Changing a Minibinder Against Regulatory Protein RecX

The target is regulatory protein RecX, from Gammaproteobacteria.

Target sequence: MTERDESSEPTMGEVRLTAMNLLARREHARDELRTKLLKRFGSEGERVKTVDQALARLEEQGLQSDERFTEAFVTARERQGKGPLRIAQELRQKGVSDSLVSLYLDEGDERWWDLANEVRRKRFGDAPVEAPKEKARQARFLQYRGFSHEQVREAIANAPRHP

Starting binder, the first parent sequence: MSRRRRREDEAERARLRRLLAQLIEQLEAMLSSSDEDREFMNEIRYNYRRITSPSQLRRFIRALISELRLLMRSRR

The predicted pose of the binder on its target:
Amino acid sequence: MTERDESSEPTMGEVRLTAMNLLARREHARDELRTKLLKRFGSEGERVKTVDQALARLEEQGLQSDERFTEAFVTARERQGKGPLRIAQELRQKGVSDSLVSLYLDEGDERWWDLANEVRRKRFGDAPVEAPKEKARQARFLQYRGFSHEQVREAIANAPRHP
Amino acid sequence: MSRRRRREDEAERARLRRLLAQLIEQLEAMLSSSDEDREFMNEIRYNYRRITSPSQLRRFIRALISELRLLMRSRR
């Protein structure tokens, strides 16, 4: 007889309930959820198989969806003033496929130029930007936020100037 | 308050209700056909229909998960 509390293999049902508790808080990418479940339950013995079975069941039941996660993630990160290059990187790190990233994140959408302008104005204000040192400072900040070179260049070019 | 916030709340409620429906189905499958269990399930379904906020839905979901864990431990 094994020690039932510490050495017992988790059932698919137990793993599924833990996953549903996580999903109740927010959407998750499949790989993100898998990582959390393996951390919680371990990866030795049959545990990887059990975790993968639970994930397959959750996806089949529509309780987990990379598509819904991606849409929600892009919306939330855009609202936080993140640029499309940063958002795409973060989605790929969470294991979202390139096809889904491309579906919900069009880096050429004019809204990213508008967002870059808005983020620059909120951070630095409406003061004139003429000095190359100040332009470089603002460009570095916008690049860190994940805007493309073209989006950064246009945001700085549109900054107010004194007559 | 914007229409966008209202739509986001509706989508969140729908998502949480999908989770809740699956938990209720599992709970019913684990219970017997006794009068006590039928009355308990009727009470659960009545309360489920009356919950409208995401925070209340999350609390209910957590409670059902706790109940299901207890039931699963009582089985071999």

Every pose and every verdict below comes from computed structure models; nothing here has been measured at the bench.

1. Q: Three changes enter the binder together: glutamate 8 to proline in helix 1, and isoleucine 65 to leucine and leucine 68 to glutamate in helix 3. In the parent sequence, Glu8 forms a salt bridge with the target's Arg79, Ile65 packs against target Leu17 and Asn21, and Leu68 rests on Leu17. What happens to predicted binding?

A: The combination is predicted to be strongly damaging, so the parent sequence stays. The model no longer settles on a placement, which leaves no new contacts to read. A likely reason is that proline disrupts helix 1 while glutamate puts a charge where a greasy side chain met Leu17, though the three changes are not separated.

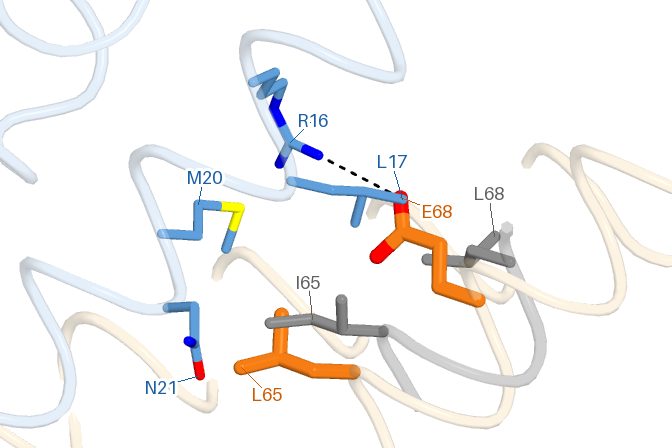
Isoleucine 65 to leucine and leucine 68 to glutamate, near target Arg16, Leu17, Met20 and Asn21; old side chains are gray, new ones orange and target residues blue. Here and below, any dashes link polar atoms that lie close in one sampled model; some don't hold up in repeat predictions, and the text doesn't count them.

2. Q: Two helix 1 positions change: alanine 11 to arginine and glutamine 26 to methionine. Ala11 has no steady contact with the target, while Gln26 hydrogen-bonds to target Arg16. Is the variant more or less likely to bind?

A: More likely, by the model, and both changes carry forward into a new parent sequence. Arg11 now forms a salt bridge with target Glu71, and Met26 packs on Arg16, Leu17 and Met20. Opposite charges at one position and a greasy side chain beside Leu17 and Met20 at the other plausibly both help, but their shares cannot be told apart.

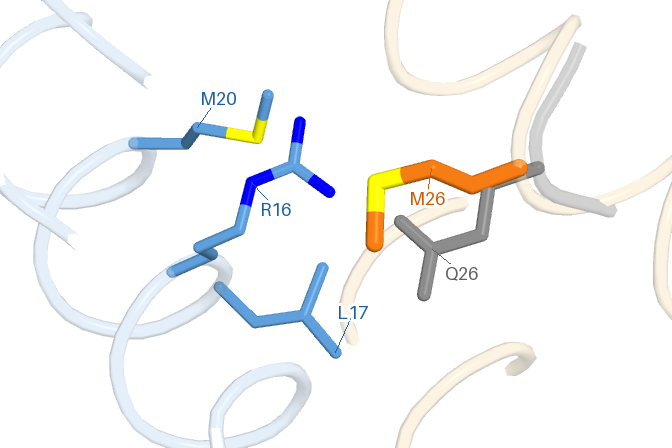
Glutamine 26 to methionine, with target Arg16, Leu17 and Met20.

3. Q: Glutamine 22 to glutamate, in helix 1, comes with arginine 62 to isoleucine and arginine 73 to glutamate, both in helix 3. Gln22 packs on target Met20, Gln61 and Leu63; Arg62 only grazes Asn21, and Arg73 touches nothing steadily. Does the predicted affinity move?

A: Hardly at all: the variant is predicted to be tolerated, and the parent sequence is kept. Glu22 gains a salt bridge with target Arg16 and a hydrogen bond to Gln61, while binder Met26 loses its contact with Met20. The new charge pairing may simply be offset by that loss.

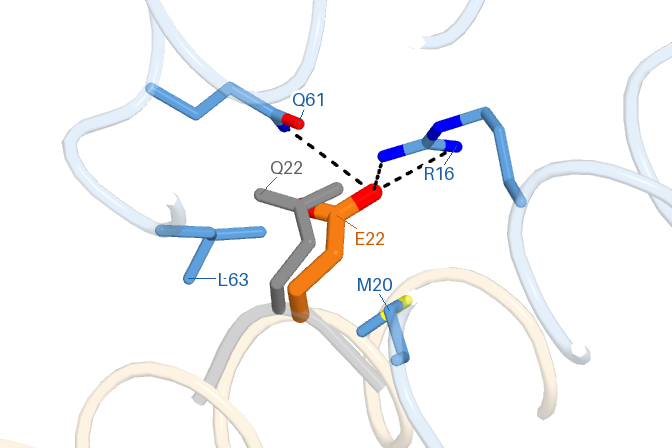
Glutamine 22 to glutamate, with target Arg16, Met20, Gln61 and Leu63.

4. Q: What if arginine 11 becomes asparagine, arginine 73 tyrosine and arginine 76 histidine? Arg11 holds the salt bridge with target Glu71, Arg73 is free of the target, and Arg76, in the loop after helix 3, hydrogen-bonds to the backbone of target Glu9.

A: The predicted effect is close to neutral, and none of the changes is carried forward. None of the three new side chains makes a steady contact. Elsewhere, however, binder Arg7 picks up a salt bridge with Glu71, which may make up for the charge lost at position 11.

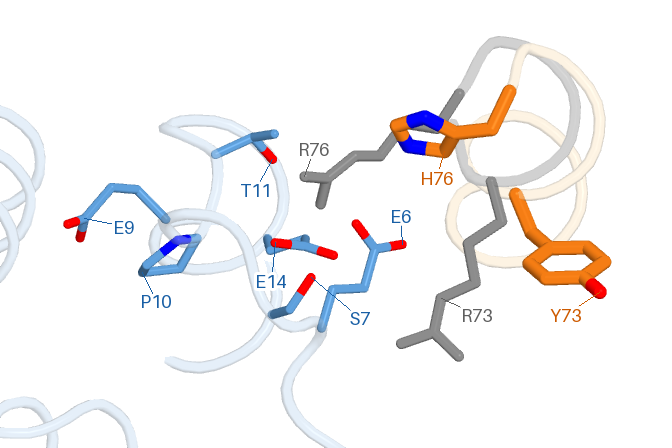
Arginine 76 to histidine and arginine 73 to tyrosine, near target Glu6, Ser7, Glu9, Pro10, Thr11 and Glu14.

5. Q: Consider arginine 15 to lysine in helix 1, with arginine 69 to histidine and methionine 72 to valine in helix 3. Arg15 hydrogen-bonds to the backbone of target Leu23 and Ala24 and packs on Arg26 and Glu27. Arg69 hydrogen-bonds to Thr18 but sits near the like-charged Arg40; Met72 packs on Gly13 and Leu17. Is this trio tolerated?

A: No; it is predicted to be severely damaging, and the parent sequence remains. The modelled complex loses its definite arrangement. Lysine keeps the positive charge but offers fewer hydrogen bonds than arginine, which may matter at position 15, although the other two changes could share the blame.

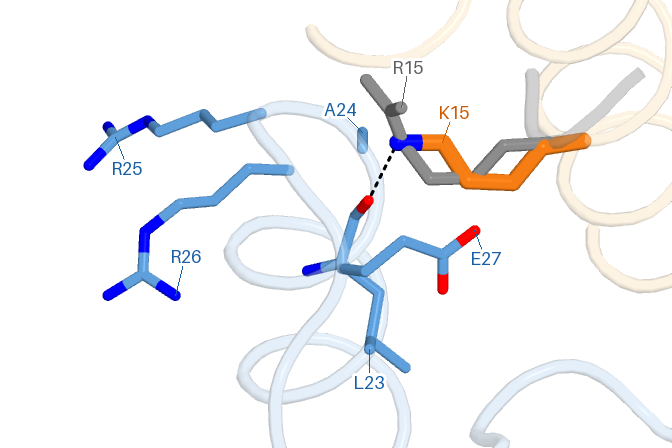
Arginine 15 to lysine, with target Leu23, Ala24, Arg25, Arg26 and Glu27.

6. Q: Leucine 16 and isoleucine 65 both become valine, and arginine 76 becomes serine. Leu16 packs on target Ala24 from helix 1, Ile65 on Leu17 and Asn21 from helix 3, and Arg76 hydrogen-bonds to the backbone of Glu9. Which way does predicted affinity go?

A: Lower, so all three changes are dropped. Val16 now only skims Ala24, Val65 keeps Leu17 but not Asn21, and Ser76 reaches nothing. Valine is smaller than either residue it replaces, so a thinner greasy contact is a reasonable inference.

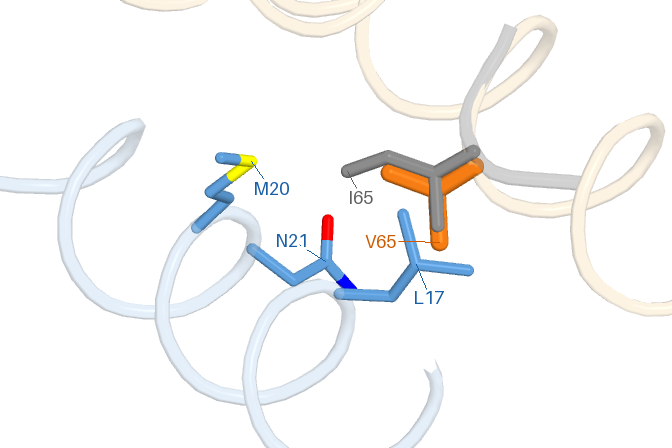
Isoleucine 65 to valine, with target Leu17, Met20 and Asn21.

7. Q: Here arginine 11 turns to histidine, leucine 68 to tyrosine and arginine 76 to tyrosine. The old residues supply, in order, a salt bridge with target Glu71, packing on Leu17, and a hydrogen bond to the backbone of Glu9. What does the model say?

A: The predicted effect is strongly negative, and the parent sequence holds its place. His11 merely brushes Glu27, Tyr76 finds no steady partner, and Tyr68 still packs on Leu17. Binder Met72, though, lets go of both Gly13 and Leu17; the bulk of tyrosine 68 might crowd it, but no single change is isolated.

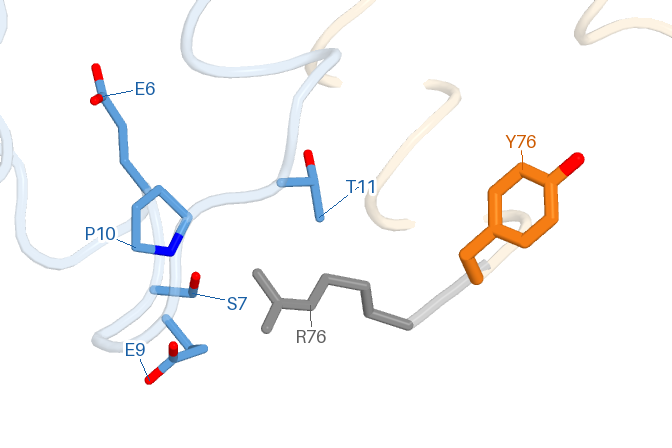
Arginine 76 to tyrosine, near target Glu6, Ser7, Glu9, Pro10 and Thr11.

8. Q: Leucine 19 to isoleucine and glutamine 22 to alanine fall in helix 1, methionine 72 to isoleucine in helix 3. Leu19 packs on target Met20, Leu23, Ala24 and Leu63; Gln22 on Met20, Gln61 and Leu63; Met72 on Gly13 and Leu17. Are the changes advantageous or damaging?

A: Together they are predicted to be advantageous, and all three join the parent sequence. Ile19 keeps Leu23 and Ala24, Ala22 keeps Met20 and Leu63, and Ile72 packs on Gly13 and Glu14. The count of partners falls rather than rises, so the contacts do not explain the gain.

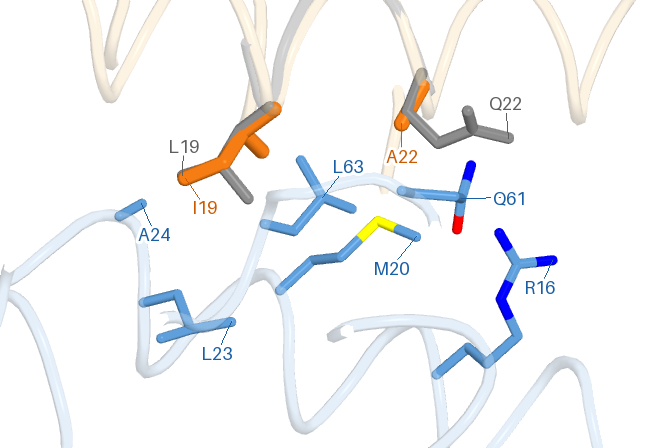
Leucine 19 to isoleucine and glutamine 22 to alanine, with target Arg16, Met20, Leu23, Ala24, Gln61 and Leu63.

9. Q: Arginine 4 to histidine, near the start of helix 1, is paired with isoleucine 19 to tyrosine. Arg4 has no steady contact; Ile19 packs on target Leu23 and Ala24. Does a larger, aromatic side chain at 19 go with better binding?

A: Not according to the model, which gives lower predicted affinity; neither change is kept. Tyr19 adds packing on Leu63 and a hydrogen bond to its backbone, and His4 just grazes Arg79. Meanwhile binder Arg15, Arg18 and Ala22 each lose a contact, perhaps because the bulkier tyrosine disturbs its neighbours.

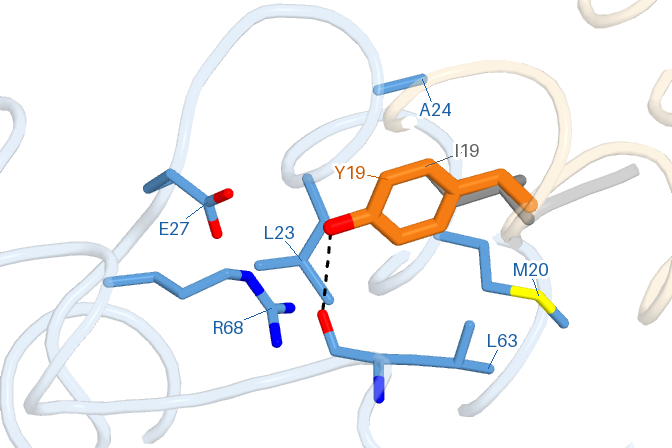
Isoleucine 19 to tyrosine, with target Met20, Leu23, Ala24, Glu27, Leu63 and Arg68.

10. Q: Alanine 22 becomes histidine, arginine 62 becomes histidine and isoleucine 65 becomes valine. Ala22 packs on target Met20 and Leu63, Arg62 makes no steady contact, and Ile65 packs on Leu17 and Asn21. How does the variant compare with the parent sequence?

A: It is less likely to bind, by the model, and the parent sequence stands. His22 packs on Gln61 and Leu63 but leaves Met20, His62 gains a hydrogen bond to Asn21, and Val65 keeps both partners. Swapping a greasy contact with Met20 for one with polar Gln61 may be part of the cost.

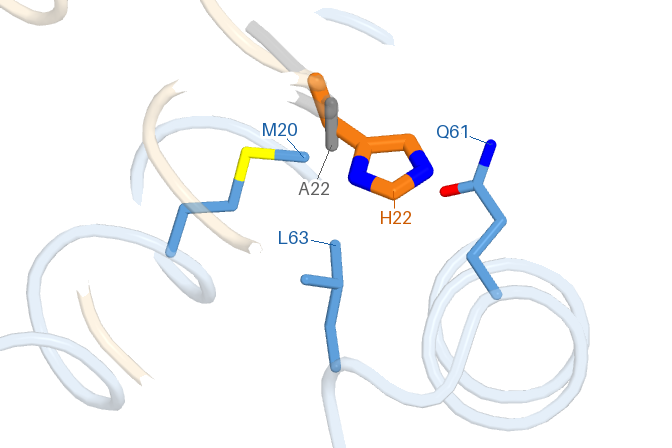
Alanine 22 to histidine, with target Met20, Gln61 and Leu63.

11. Q: Now only alanine 22 to histidine and isoleucine 65 to valine are made, leaving Arg62 alone. The old residues pack on target Met20 and Leu63, and on Leu17 and Asn21. Is the pair tolerated without the third change?

A: It is predicted to be damaging, and the pair is set aside. His22 again trades Met20 for Gln61, Val65 keeps only Leu17, and binder Arg18 loses its salt bridge with Glu27. Histidine 62 is therefore not needed for the drop; the smaller valine may fill less space, but the pair itself remains unseparated.

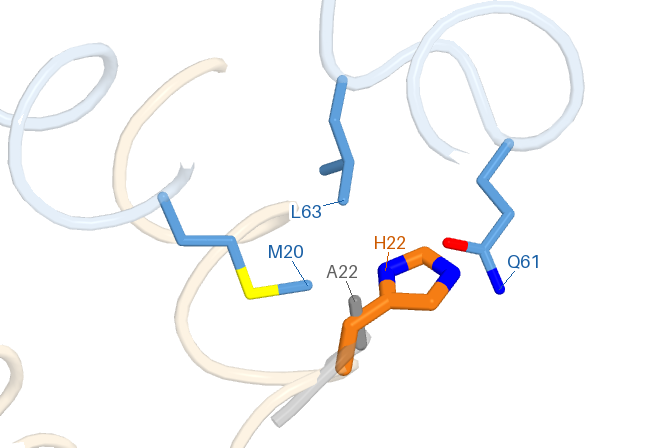
Alanine 22 to histidine in the two-change variant, with target Met20, Gln61 and Leu63.

12. Q: The same pair, alanine 22 to histidine and isoleucine 65 to valine, is joined by leucine 70 to glutamate in helix 3. Leu70 has no steady target contact, while Ala22 and Ile65 pack as before on Met20 and Leu63, and on Leu17 and Asn21. Does a charge at 70 alter the picture?

A: Predicted affinity is lower than for the parent sequence, which is retained. Glu70 also stays clear of the target, and His22 and Val65 repeat the contacts they make as a pair. The shared pair is enough to account for the direction of the result.

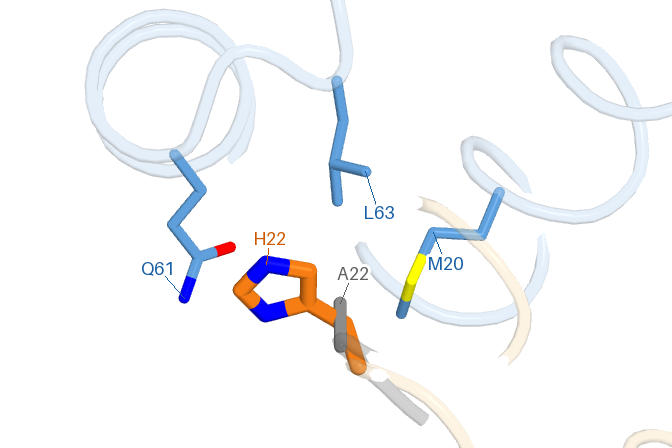
Alanine 22 to histidine alongside leucine 70 to glutamate, with target Met20, Gln61 and Leu63.

13. Q: Arginine 11 to isoleucine, leucine 68 to tyrosine and arginine 76 to asparagine are made at once. Arg11 pairs with target Glu71 and Leu68 packs on Leu17. Arg76 now has a salt bridge with Glu14, packing on Thr11 and a hydrogen bond to the backbone of Glu9. What is the predicted effect?

A: Negative, so the parent sequence is unchanged. Ile11 and Asn76 make no steady contact, while Tyr68 still packs on Leu17. Both replacements for arginine are uncharged and cannot pair with the target's glutamates, a plausible contributor, but tyrosine 68 may matter too.

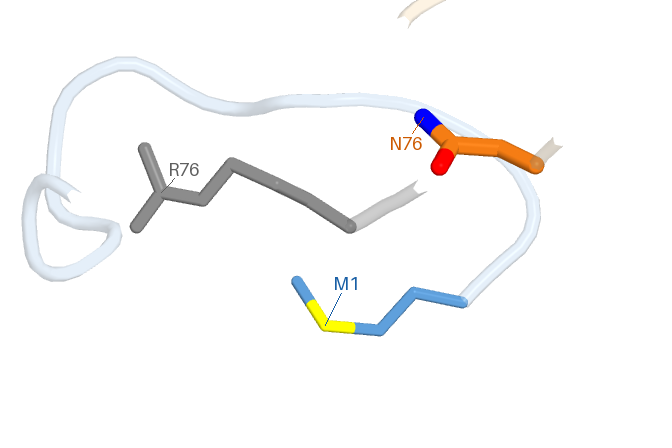
Arginine 76 to asparagine, with the old binder laid onto the new pose and target Met1 drawn.

14. Q: Suppose arginine 15 becomes tyrosine, isoleucine 19 tryptophan and arginine 76 tyrosine. Arg15 hydrogen-bonds to the backbone of target Leu23 and Ala24 and packs on Arg26 and Glu27; Ile19 packs on Leu23 and Ala24; Arg76 engages Glu9, Thr11 and Glu14. Do the aromatics suit these sites?

A: The model predicts heavy damage, and none of them is adopted. No dependable pose emerges, so the new contacts are unknown. Tyrosine lacks arginine's charge and tryptophan is much larger than isoleucine; either could be responsible.

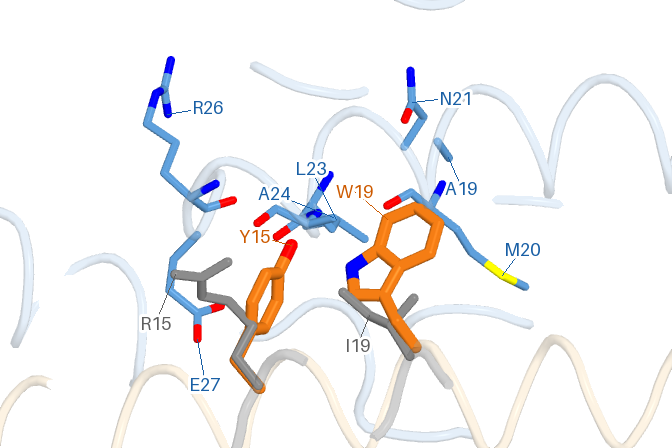
Arginine 15 to tyrosine and isoleucine 19 to tryptophan, with the variant laid onto the earlier design's pose, near target Ala19, Met20, Asn21, Leu23, Ala24, Arg26 and Glu27.

15. Q: In helix 3, leucine 68 changes to methionine and arginine 69 to glutamate. Leu68 packs on target Leu17, and Arg69 lies near Arg40, a like charge. Does reversing the charge at 69 matter?

A: Little, it seems: the variant is predicted to be tolerated, without replacing the parent sequence. Met68 still packs on Leu17, and Glu69 now does as well. Methionine is also greasy, which fits the preserved contact at 68.

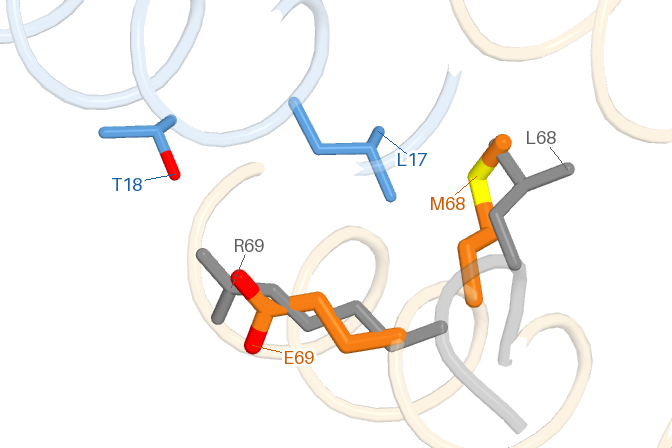
Arginine 69 to glutamate and leucine 68 to methionine, with target Leu17 and Thr18.

16. Q: Arginine 11 becomes lysine, arginine 17 alanine and serine 55 aspartate. Only Arg11 has a steady partner, its salt bridge with target Glu71. Is anything lost?

A: Nothing of note; predicted affinity is about level, and the parent sequence carries on. Lys11 keeps the salt bridge, as its positive charge would suggest, and positions 17 and 55 remain away from the target.

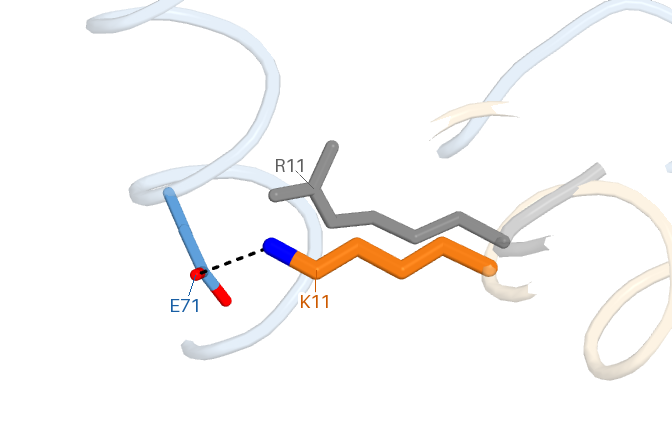
Arginine 11 to lysine, with target Glu71.

17. Q: Arginine 4 to leucine and alanine 22 to aspartate are both in helix 1. Arg4 has no steady contact, and Ala22 packs on target Met20 and Leu63. Could a negative charge at 22 be advantageous?

A: The model calls this variant much less likely to bind, and the parent sequence survives. Yet Asp22 forms a salt bridge with Arg16, hydrogen-bonds to Gln61 and still packs on Leu63, while Leu4 skims Thr75 and Arg79. These contacts do not explain the drop, especially as glutamate at 22 is tolerated in an earlier variant.

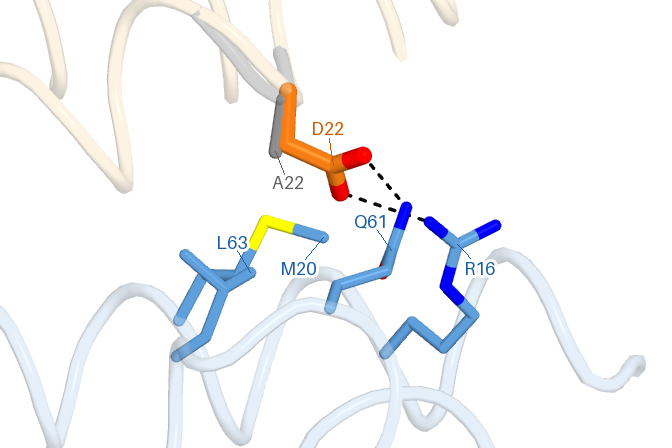
Alanine 22 to aspartate, with target Arg16, Met20, Gln61 and Leu63.

18. Q: Arginine 18 to histidine, alanine 22 to histidine and serine 32 to glycine are combined. Arg18 forms a salt bridge with target Glu27 and packs on Arg68 despite the like charge; Ala22 packs on Met20 and Leu63; Ser32, in a loop, touches nothing. Where does the prediction land?

A: Near the parent sequence, which is kept. His18 hydrogen-bonds to the backbone of Gln61 and packs on Gly62 and Leu63, and His22 packs on Gln61 and Leu63. The new contacts of histidine 18 may offset the lost salt bridge.

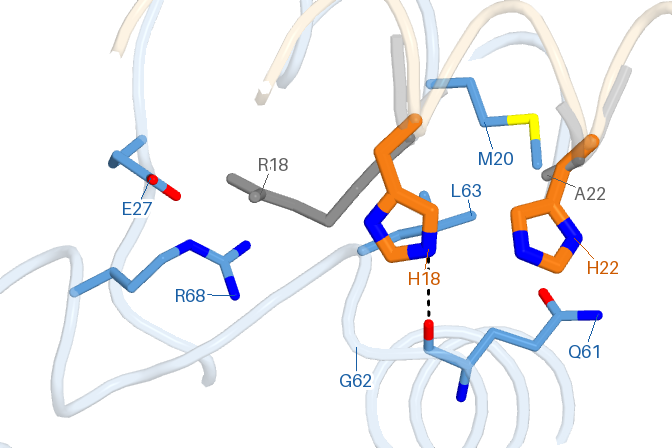
Arginine 18 to histidine and alanine 22 to histidine, with target Met20, Glu27, Gln61, Gly62, Leu63 and Arg68.

The overall best is the parent sequence set in variant 8. It differs from the starting binder by alanine 11 to arginine, leucine 19 to isoleucine, glutamine 22 to alanine, glutamine 26 to methionine and methionine 72 to isoleucine, and it is predicted to bind better than the start.

Final binder: MSRRRRREDERERARLRRILAALIEMLEAMLSSSDEDREFMNEIRYNYRRITSPSQLRRFIRALISELRLLIRSRR

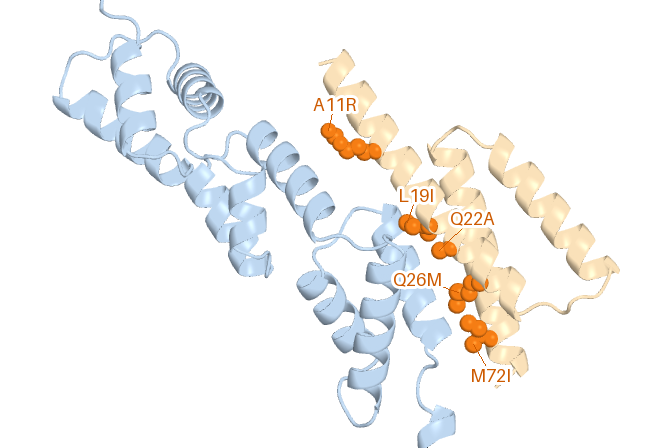
The whole final complex, with the target pale blue, the binder pale orange and the side chains that differ from the start shown as orange spheres.

What does this target want from a binder? The predictions favor a greasy core on two helices: Leu16, Ile19, Ala22, Leu23 and Met26 from helix 1, and Ile65, Leu68 and Ile72 from helix 3, set against target residues such as Leu17, Met20, Leu23 and Ala24. Size matters as well as greasiness. Isoleucine does well at 19, where variants with tyrosine or tryptophan fare worse. Valine at 65 appears only in weaker variants, always with company. At 68, leucine or methionine looks safe, while glutamate and tyrosine occur only in losing combinations. Small alanine suits 22; histidine there gives mixed results, and aspartate appears in a badly damaged variant.

Around that core, positive charge is favored where the target offers glutamates. Arginine or lysine at 11 can pair with Glu71, though asparagine is tolerated in one combination. Arg15 looks the most demanding, since both variants that replace it collapse, but never through that change alone. Arg76 makes useful contacts, yet histidine there is tolerated in company, so it is best kept rather than considered essential. Positions 18 and 69 appear more flexible. What the predictions advise against is proline within helix 1, oversized aromatics at 19, and trusting a new salt bridge or hydrogen bond by itself to signal better binding.